# Shaping a minibinder against a Bacteroidota antitoxin

Target, an antitoxin from Bacteroidota or possibly one domain of it: MDNRIQKWLFDIKISIDEIESYFATERKDFFNYKSNTMLKRAIERDLEIIGEAVNRIIKTDPKYINKISSAKRIVGLRNQVIHAYDNISDENIWSIIIKHLPILNEEVDNLIKSQQK

Starting minibinder, 70 residues: SAANLTPAEREAERQALLREVSRKLDINEKILDSIMEFGETDPERLARDLAAYAKVMREFASITRRGKAL

Predicted structure:
Amino acid sequence: MDNRIQKWLFDIKISIDEIESYFATERKDFFNYKSNTMLKRAIERDLEIIGEAVNRIIKTDPKYINKISSAKRIVGLRNQVIHAYDNISDENIWSIIIKHLPILNEEVDNLIKSQQK
Amino acid sequence: SAANLTPAEREAERQALLREVSRKLDINEKILDSIMEFGETDPERLARDLAAYAKVMREFASITRRGKAL
Repeated sequence: MDNRIQKWLFDIKISIDEIESYFATERKDFFNYKSNTMLKRAIERDLEIIGEAVNRIIKTDPKYINKISSAKRIVGLRNQVIHAYDNISDENIWSIIIKHLPILNEEVDNLIKSQQK
Repeated sequence: SAANLTPAEREAERQALLREVSRKLDINEKILDSIMEFGETDPERLARDLAAYAKVMREFASITRRGKAL
């Protein structure tokens, strides 16, 4: 594995772990998320880091698009469609948090583990 | 009104709203998937998908108002 791809996989993992840590003492609840501006900004920053890392991995080795099932959603949703409506909606981010981050976390864990022979 | 609800009734209504949010998120995701898949190549589908997205966003706004009233 390219050393840069390995670094970016760890960046993704660290950022996912950080997002999950925000919910360690609070249940995942959409109304609590929507009303907490500090939480929203922290999660948005971590999602920017994740999206950039995914984009750099795919750009460096395009075969990874088949190994990261949510890649187009995480990169494309933030950059292509939602800009037409000015801002990423709380609802779209919440869907990423609840549905797609757990899948990405497992995929990244498997990719990291497969390279640590 | 929400002011007349017991704490248990208020929590039950909140959980019902959260279930409604979950259903709308599933619908919204399918709309966004369609936009991402077809939006650059099928302008008639894009127009329908954007109308559906706007409708779902208005429904989320309604749910948010009801949640704030609890």

The binder lays two helices across a mostly helical site. There the target offers aromatic side chains (F30, F31, W94), a polar stretch (S89, E91, N92) and a basic patch (K72, R73, K99, beside H100).

All structures and changes in binding described here are computed, and no experiment has checked them. Each variant is compared with the parent sequence, meaning the best design up to that point.

## The F31 surface and the charged patches

Problem: Is R14A+F60Q predicted to lose or gain affinity relative to the parent sequence?

Solution: It loses a great deal of predicted affinity and is dropped. In the parent, R14 on binder helix 1 forms a salt bridge with target D29, hydrogen-bonds to N32 and lies against F31, while F60 on helix 2 rests on target E91. The variant cannot be placed reliably on the target, so its contacts are unknown, and neither mutation can be blamed alone.

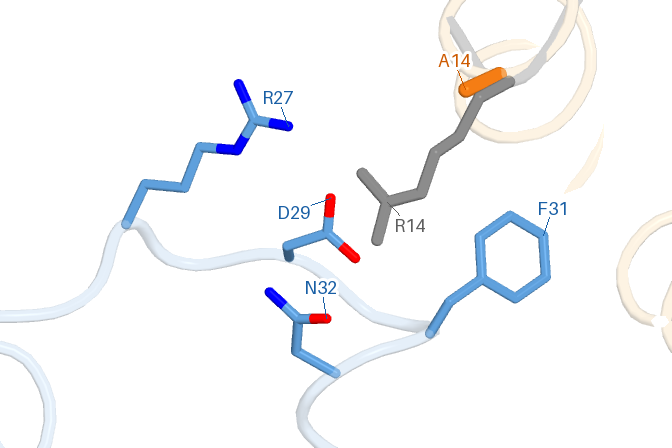
R14A, overlaid on the parent's pose, with the old side chain in gray, the new one in orange and target R27, D29, F31 and N32 in blue. Here and below, any dashes link polar atoms that lie close in one sampled model; the discussion ignores those that don't recur across predictions.

Problem: Is E29D+M57R predicted to strengthen or weaken binding?

Solution: It is predicted to strengthen binding greatly and becomes the parent sequence. On helix 1, the shorter binder D29 keeps the salt bridges to target R73 and K99 and adds a hydrogen bond to S95 and a backbone hydrogen bond with R73. On helix 2, M57 only grazes target S89 and E91, whereas R57 hydrogen-bonds to the serine and pairs its charge with the glutamate. Either mutation could account for the gain.

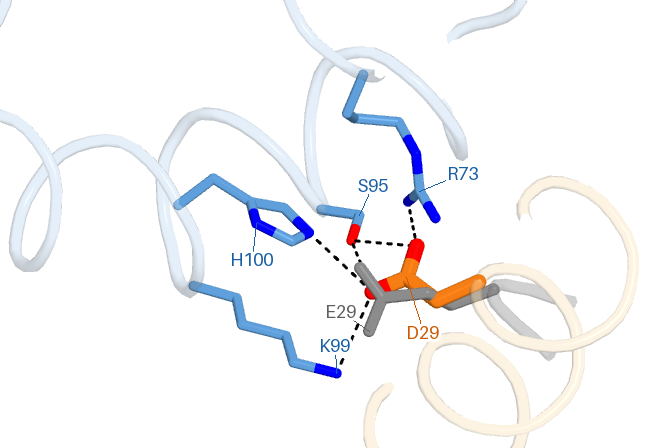
E29D with target R73, S95, K99 and H100.

Problem: Is the D29Y variant expected to bind less well than the parent sequence?

Solution: Yes, far less well in the prediction, so the binder keeps D29. Tyrosine leans against target R73 and H100 but gives up the aspartate's salt bridges and hydrogen bonds. A neutral ring seems a poor substitute for negative charge in this basic patch.

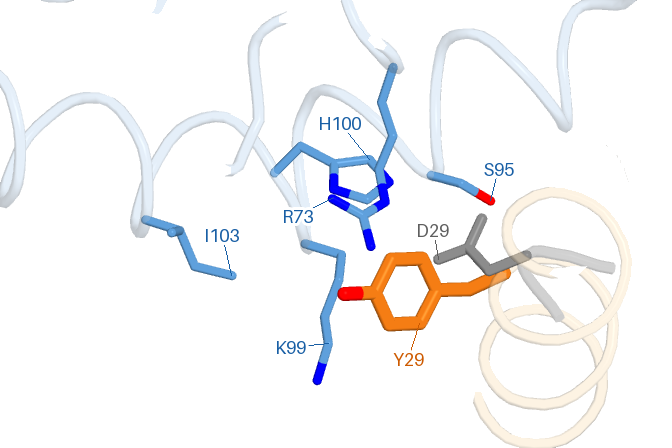
D29Y with target R73, S95, K99 and H100.

Problem: Would R57D be predicted to mature affinity?

Solution: No, it erodes predicted affinity, and R57 stays. The hydrogen bond to target S89 and the salt bridge to E91 disappear, leaving an acid near an acid. Losing those bonds probably outweighs a new contact between binder R14 and target R27.

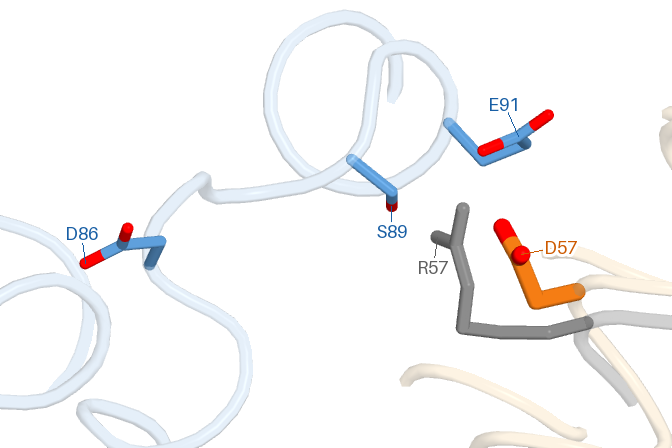
R57D with target D86, S89 and E91.

## The nonpolar face of helix 1

Problem: Could you tell me whether L32H+I35H loses or gains predicted affinity?

Solution: Predicted affinity falls steeply, and the parent sequence stands. Binder L32 sits against target N92 and I35 skims V81, but neither histidine holds a lasting contact. Binder D29 also loses its backbone hydrogen bond with target R73. The more polar rings may unsettle this end of the helix, though their separate effects are unknown.

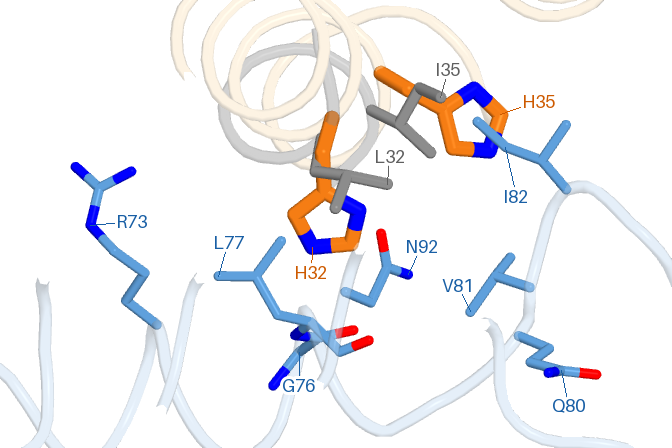
L32H+I35H with nearby target residues, including R73, V81 and N92.

Problem: Is L18F expected to strengthen or weaken binding?

Solution: It is expected to weaken binding, so L18 is retained. The leucine nestles against target D29, F30 and F31. Phenylalanine trades F30 for R27, and binder R14 loses its hydrogen bond to target N32, suggesting that the larger ring fits awkwardly here.

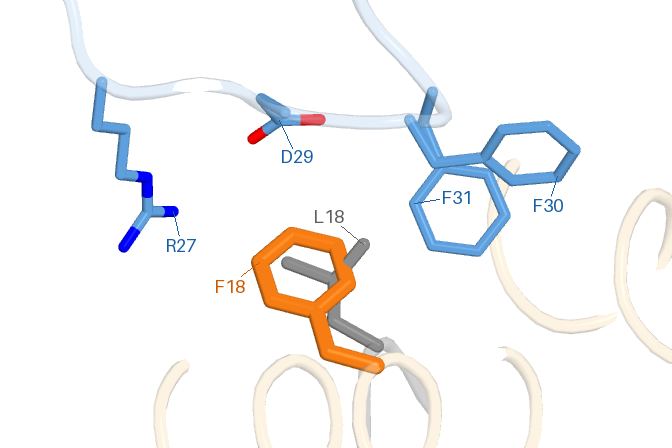
L18F with target R27, D29, F30 and F31.

Problem: Does V21F, as modelled, bind less well than the parent sequence?

Solution: No, it is predicted to bind far better and becomes the new parent. Valine reaches only target F30, while phenylalanine also extends to E91 and W94. The ring probably fills space beside the target's aromatic side chains that valine leaves empty. The gain comes even though binder D29 loses its hydrogen bond to target H100 and its close packing with R73.

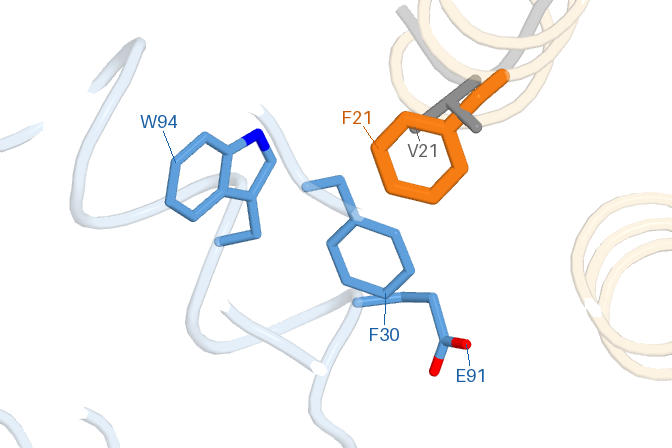
V21F with target F30, E91 and W94.

## Around target F31, K34 and E91

Problem: Would T64V count as affinity-maturing in the prediction?

Solution: No, predicted affinity stays about flat, and T64 is kept. Threonine and valine have similar branched shapes, and both meet target K34 from helix 2. The hydroxyl group appears to add little.

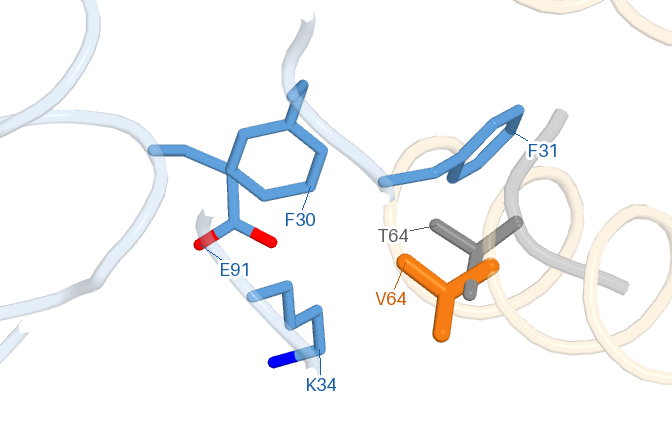
T64V with target F30, F31, K34 and E91.

Problem: Does F21M+G67I lose or gain computed affinity relative to the parent sequence?

Solution: It suffers a large computed loss and is set aside. Binder M21 touches target F30 and F31 but no longer E91 or W94. On helix 2, I67 meets target F31, which glycine scarcely reaches, and binder T64 joins it. Meanwhile binder R14 and L17 leave F31, and E11 loses its salt bridge to target R27. The missing ring, the rearrangement around F31, or both may be responsible.

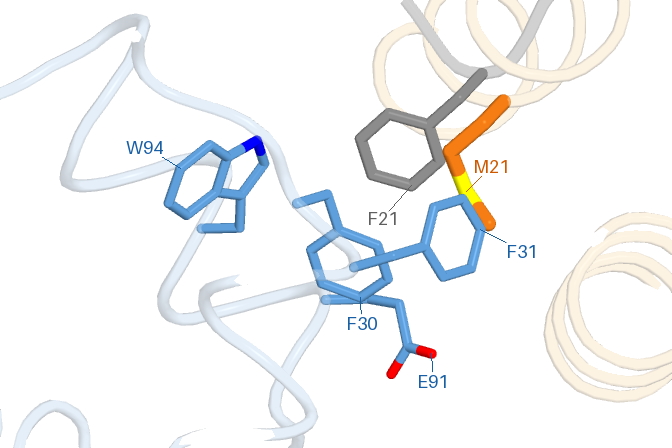
F21M with target F30, F31, E91 and W94.

Problem: Is F21V+R57Q predicted to strengthen or weaken binding?

Solution: It is predicted to weaken binding, so F21 and R57 stay. Valine retains only target F30, and glutamine merely brushes D86, S89 and E91 without making arginine's bonds. Binder D29 recovers its packing with target R73 and its hydrogen bond to H100, apparently too little to compensate.

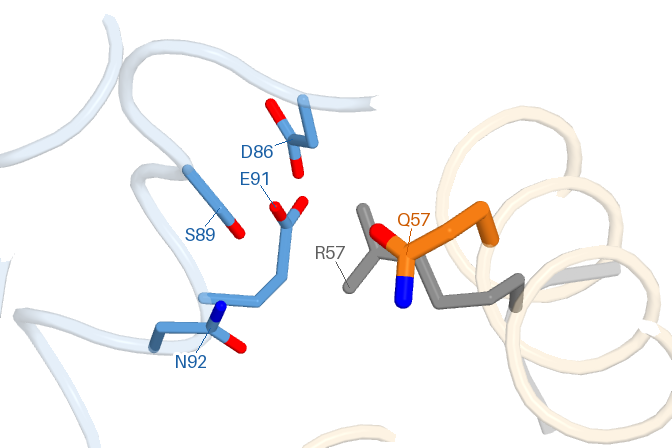
R57Q with target D86, S89, E91 and N92.

## In and beside the charged contacts

Problem: Is K30A expected to bind less well than the parent sequence?

Solution: No, it is expected to bind about as well, and the parent is unchanged. Neither lysine nor alanine at this helix 1 position engages the target consistently, which likely explains the tolerance.

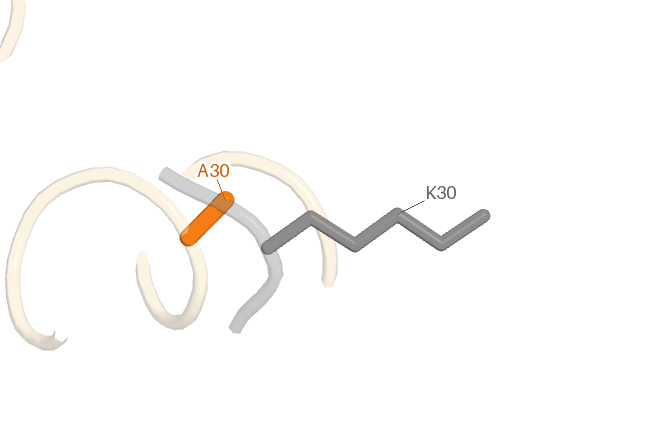
K30A, with no target residue near enough to draw.

Problem: Would M36E+F60I be expected to mature affinity?

Solution: No, it erodes modelled affinity and is not adopted. On helix 1, M36 lies along target K72 and R73, and glutamate exchanges that packing for a salt bridge to R73. Binder I60 still touches target E91, and binder D29 regains its hydrogen bond to H100. The contacts do not clearly explain the loss, although methionine may suit the carbon stems of the basic side chains, or isoleucine may cover less surface than phenylalanine.

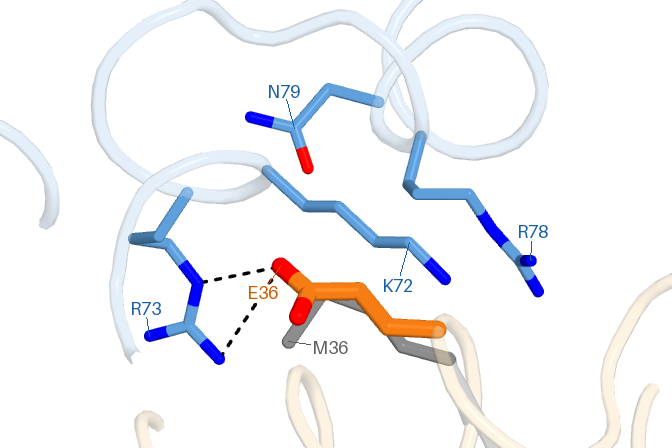
M36E with target K72, R73, R78 and N79.

## The face of helix 2 and its neighbours

Problem: Could you tell me whether R57M is predicted to lose or gain affinity?

Solution: It loses heavily in predicted affinity, so R57 remains. Methionine makes only glancing contact with target D86 and N92, and the bonds to S89 and E91 are gone. This reversal isolates position 57 and suggests that arginine supplies much of the benefit of E29D+M57R.

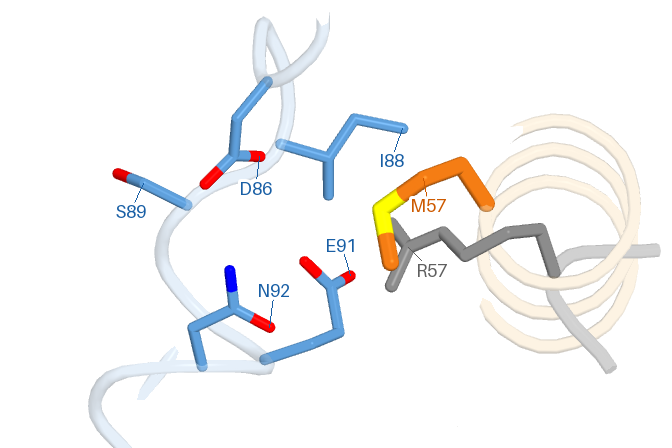
R57M with target D86, S89, E91 and N92.

Problem: Does L17I+R57F strengthen or weaken modelled binding?

Solution: It weakens modelled binding sharply and is discarded. Binder I17 touches target F31 as leucine does, though neighbouring L18 loses contact with target D29. F57 rests against target S89 and E91 but cannot make arginine's hydrogen bond or salt bridge. Binder D29 again bonds to target H100. Given R57M, the missing arginine is the likelier cause, but L17I may contribute.

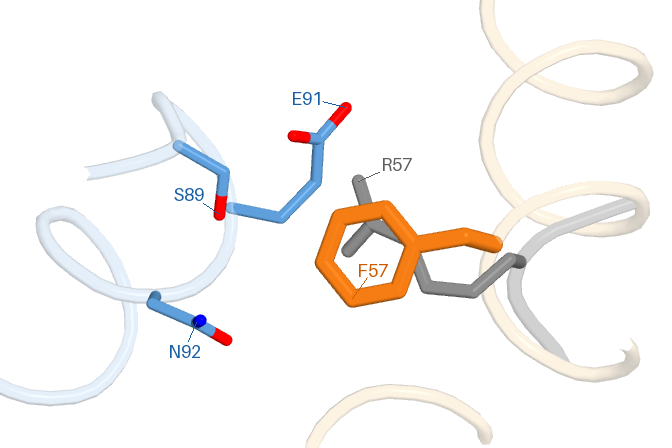
R57F with target S89, E91 and N92.

Problem: Is F21I+I63L predicted to bind less well than the parent sequence?

Solution: Yes, predicted binding is weaker, and neither mutation is kept. Binder I21 contacts target F30 and F31 but misses E91 and W94. On helix 2, L63 hardly reaches target F31, against which I63 sits. Binder D29 moves back against target R73. Both mutations keep a hydrophobic side chain, so size and shape probably matter at one or both positions.

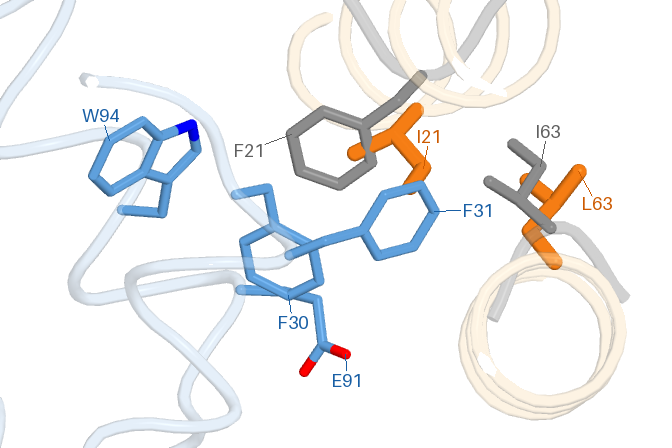
F21I+I63L with target F30, F31, E91 and W94.

Problem: Would F60N+T64Y be predicted to mature affinity?

Solution: No, it erodes predicted affinity severely, and the parent sequence stands. Binder N60 still meets target E91, Y64 keeps K34 and adds F31, and binder L25 gains target I98, so the contacts do not account for the result. A small polar residue at 60 may remove useful hydrophobic bulk, or tyrosine may be too large at 64.

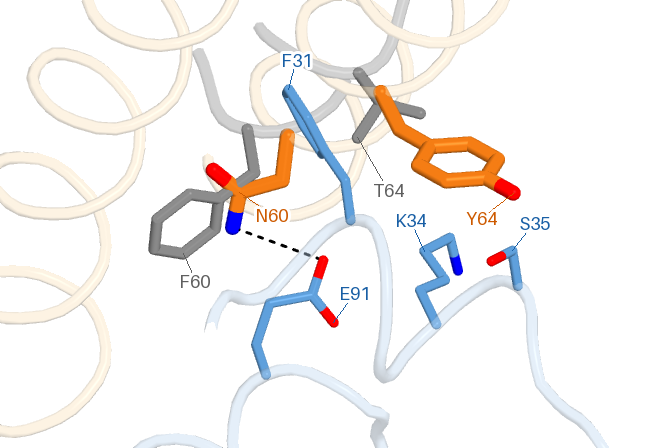
F60N+T64Y with target F31, K34, S35 and E91.

## The whole interface

The best design carries V21F+E29D+M57R. It is predicted to bind far better than the starting design, and its interface is modelled with confidence.

Final sequence: SAANLTPAEREAERQALLREFSRKLDINDKILDSIMEFGETDPERLARDLAAYAKVRREFASITRRGKAL

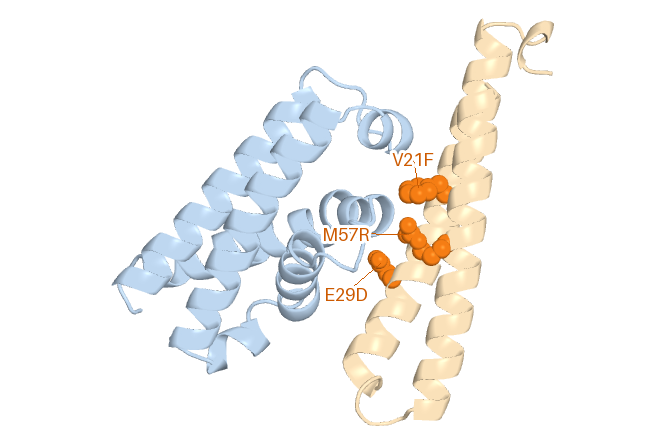
The final complex, with the target in pale blue, the binder in pale orange and the side chains of V21F+E29D+M57R as orange spheres.

The predictions most clearly favor phenylalanine at binder position 21, reaching target F30, E91 and W94; arginine at 57, bonding to target S89 and E91; and an acid at 29, facing target R73 and K99. Aspartate is the acid carried forward, though its advantage over glutamate is never tested alone.

Around these, the predictions favor leucine over phenylalanine at binder position 18. They also support keeping binder R14 beside target D29, L17 and I63 against target F31, F60 against target E91, and hydrophobic residues at 32, 35 and 36, although that evidence comes from paired mutations. Binder positions 30 and 64 tolerate alanine and valine, respectively.

The changes to avoid are those that remove the complementary charges at 29 and 57 or, judging from valine and the paired variants, replace the ring at 21 with an aliphatic side chain. In these predictions, extra contact with target F31 does not make up for giving up that ring.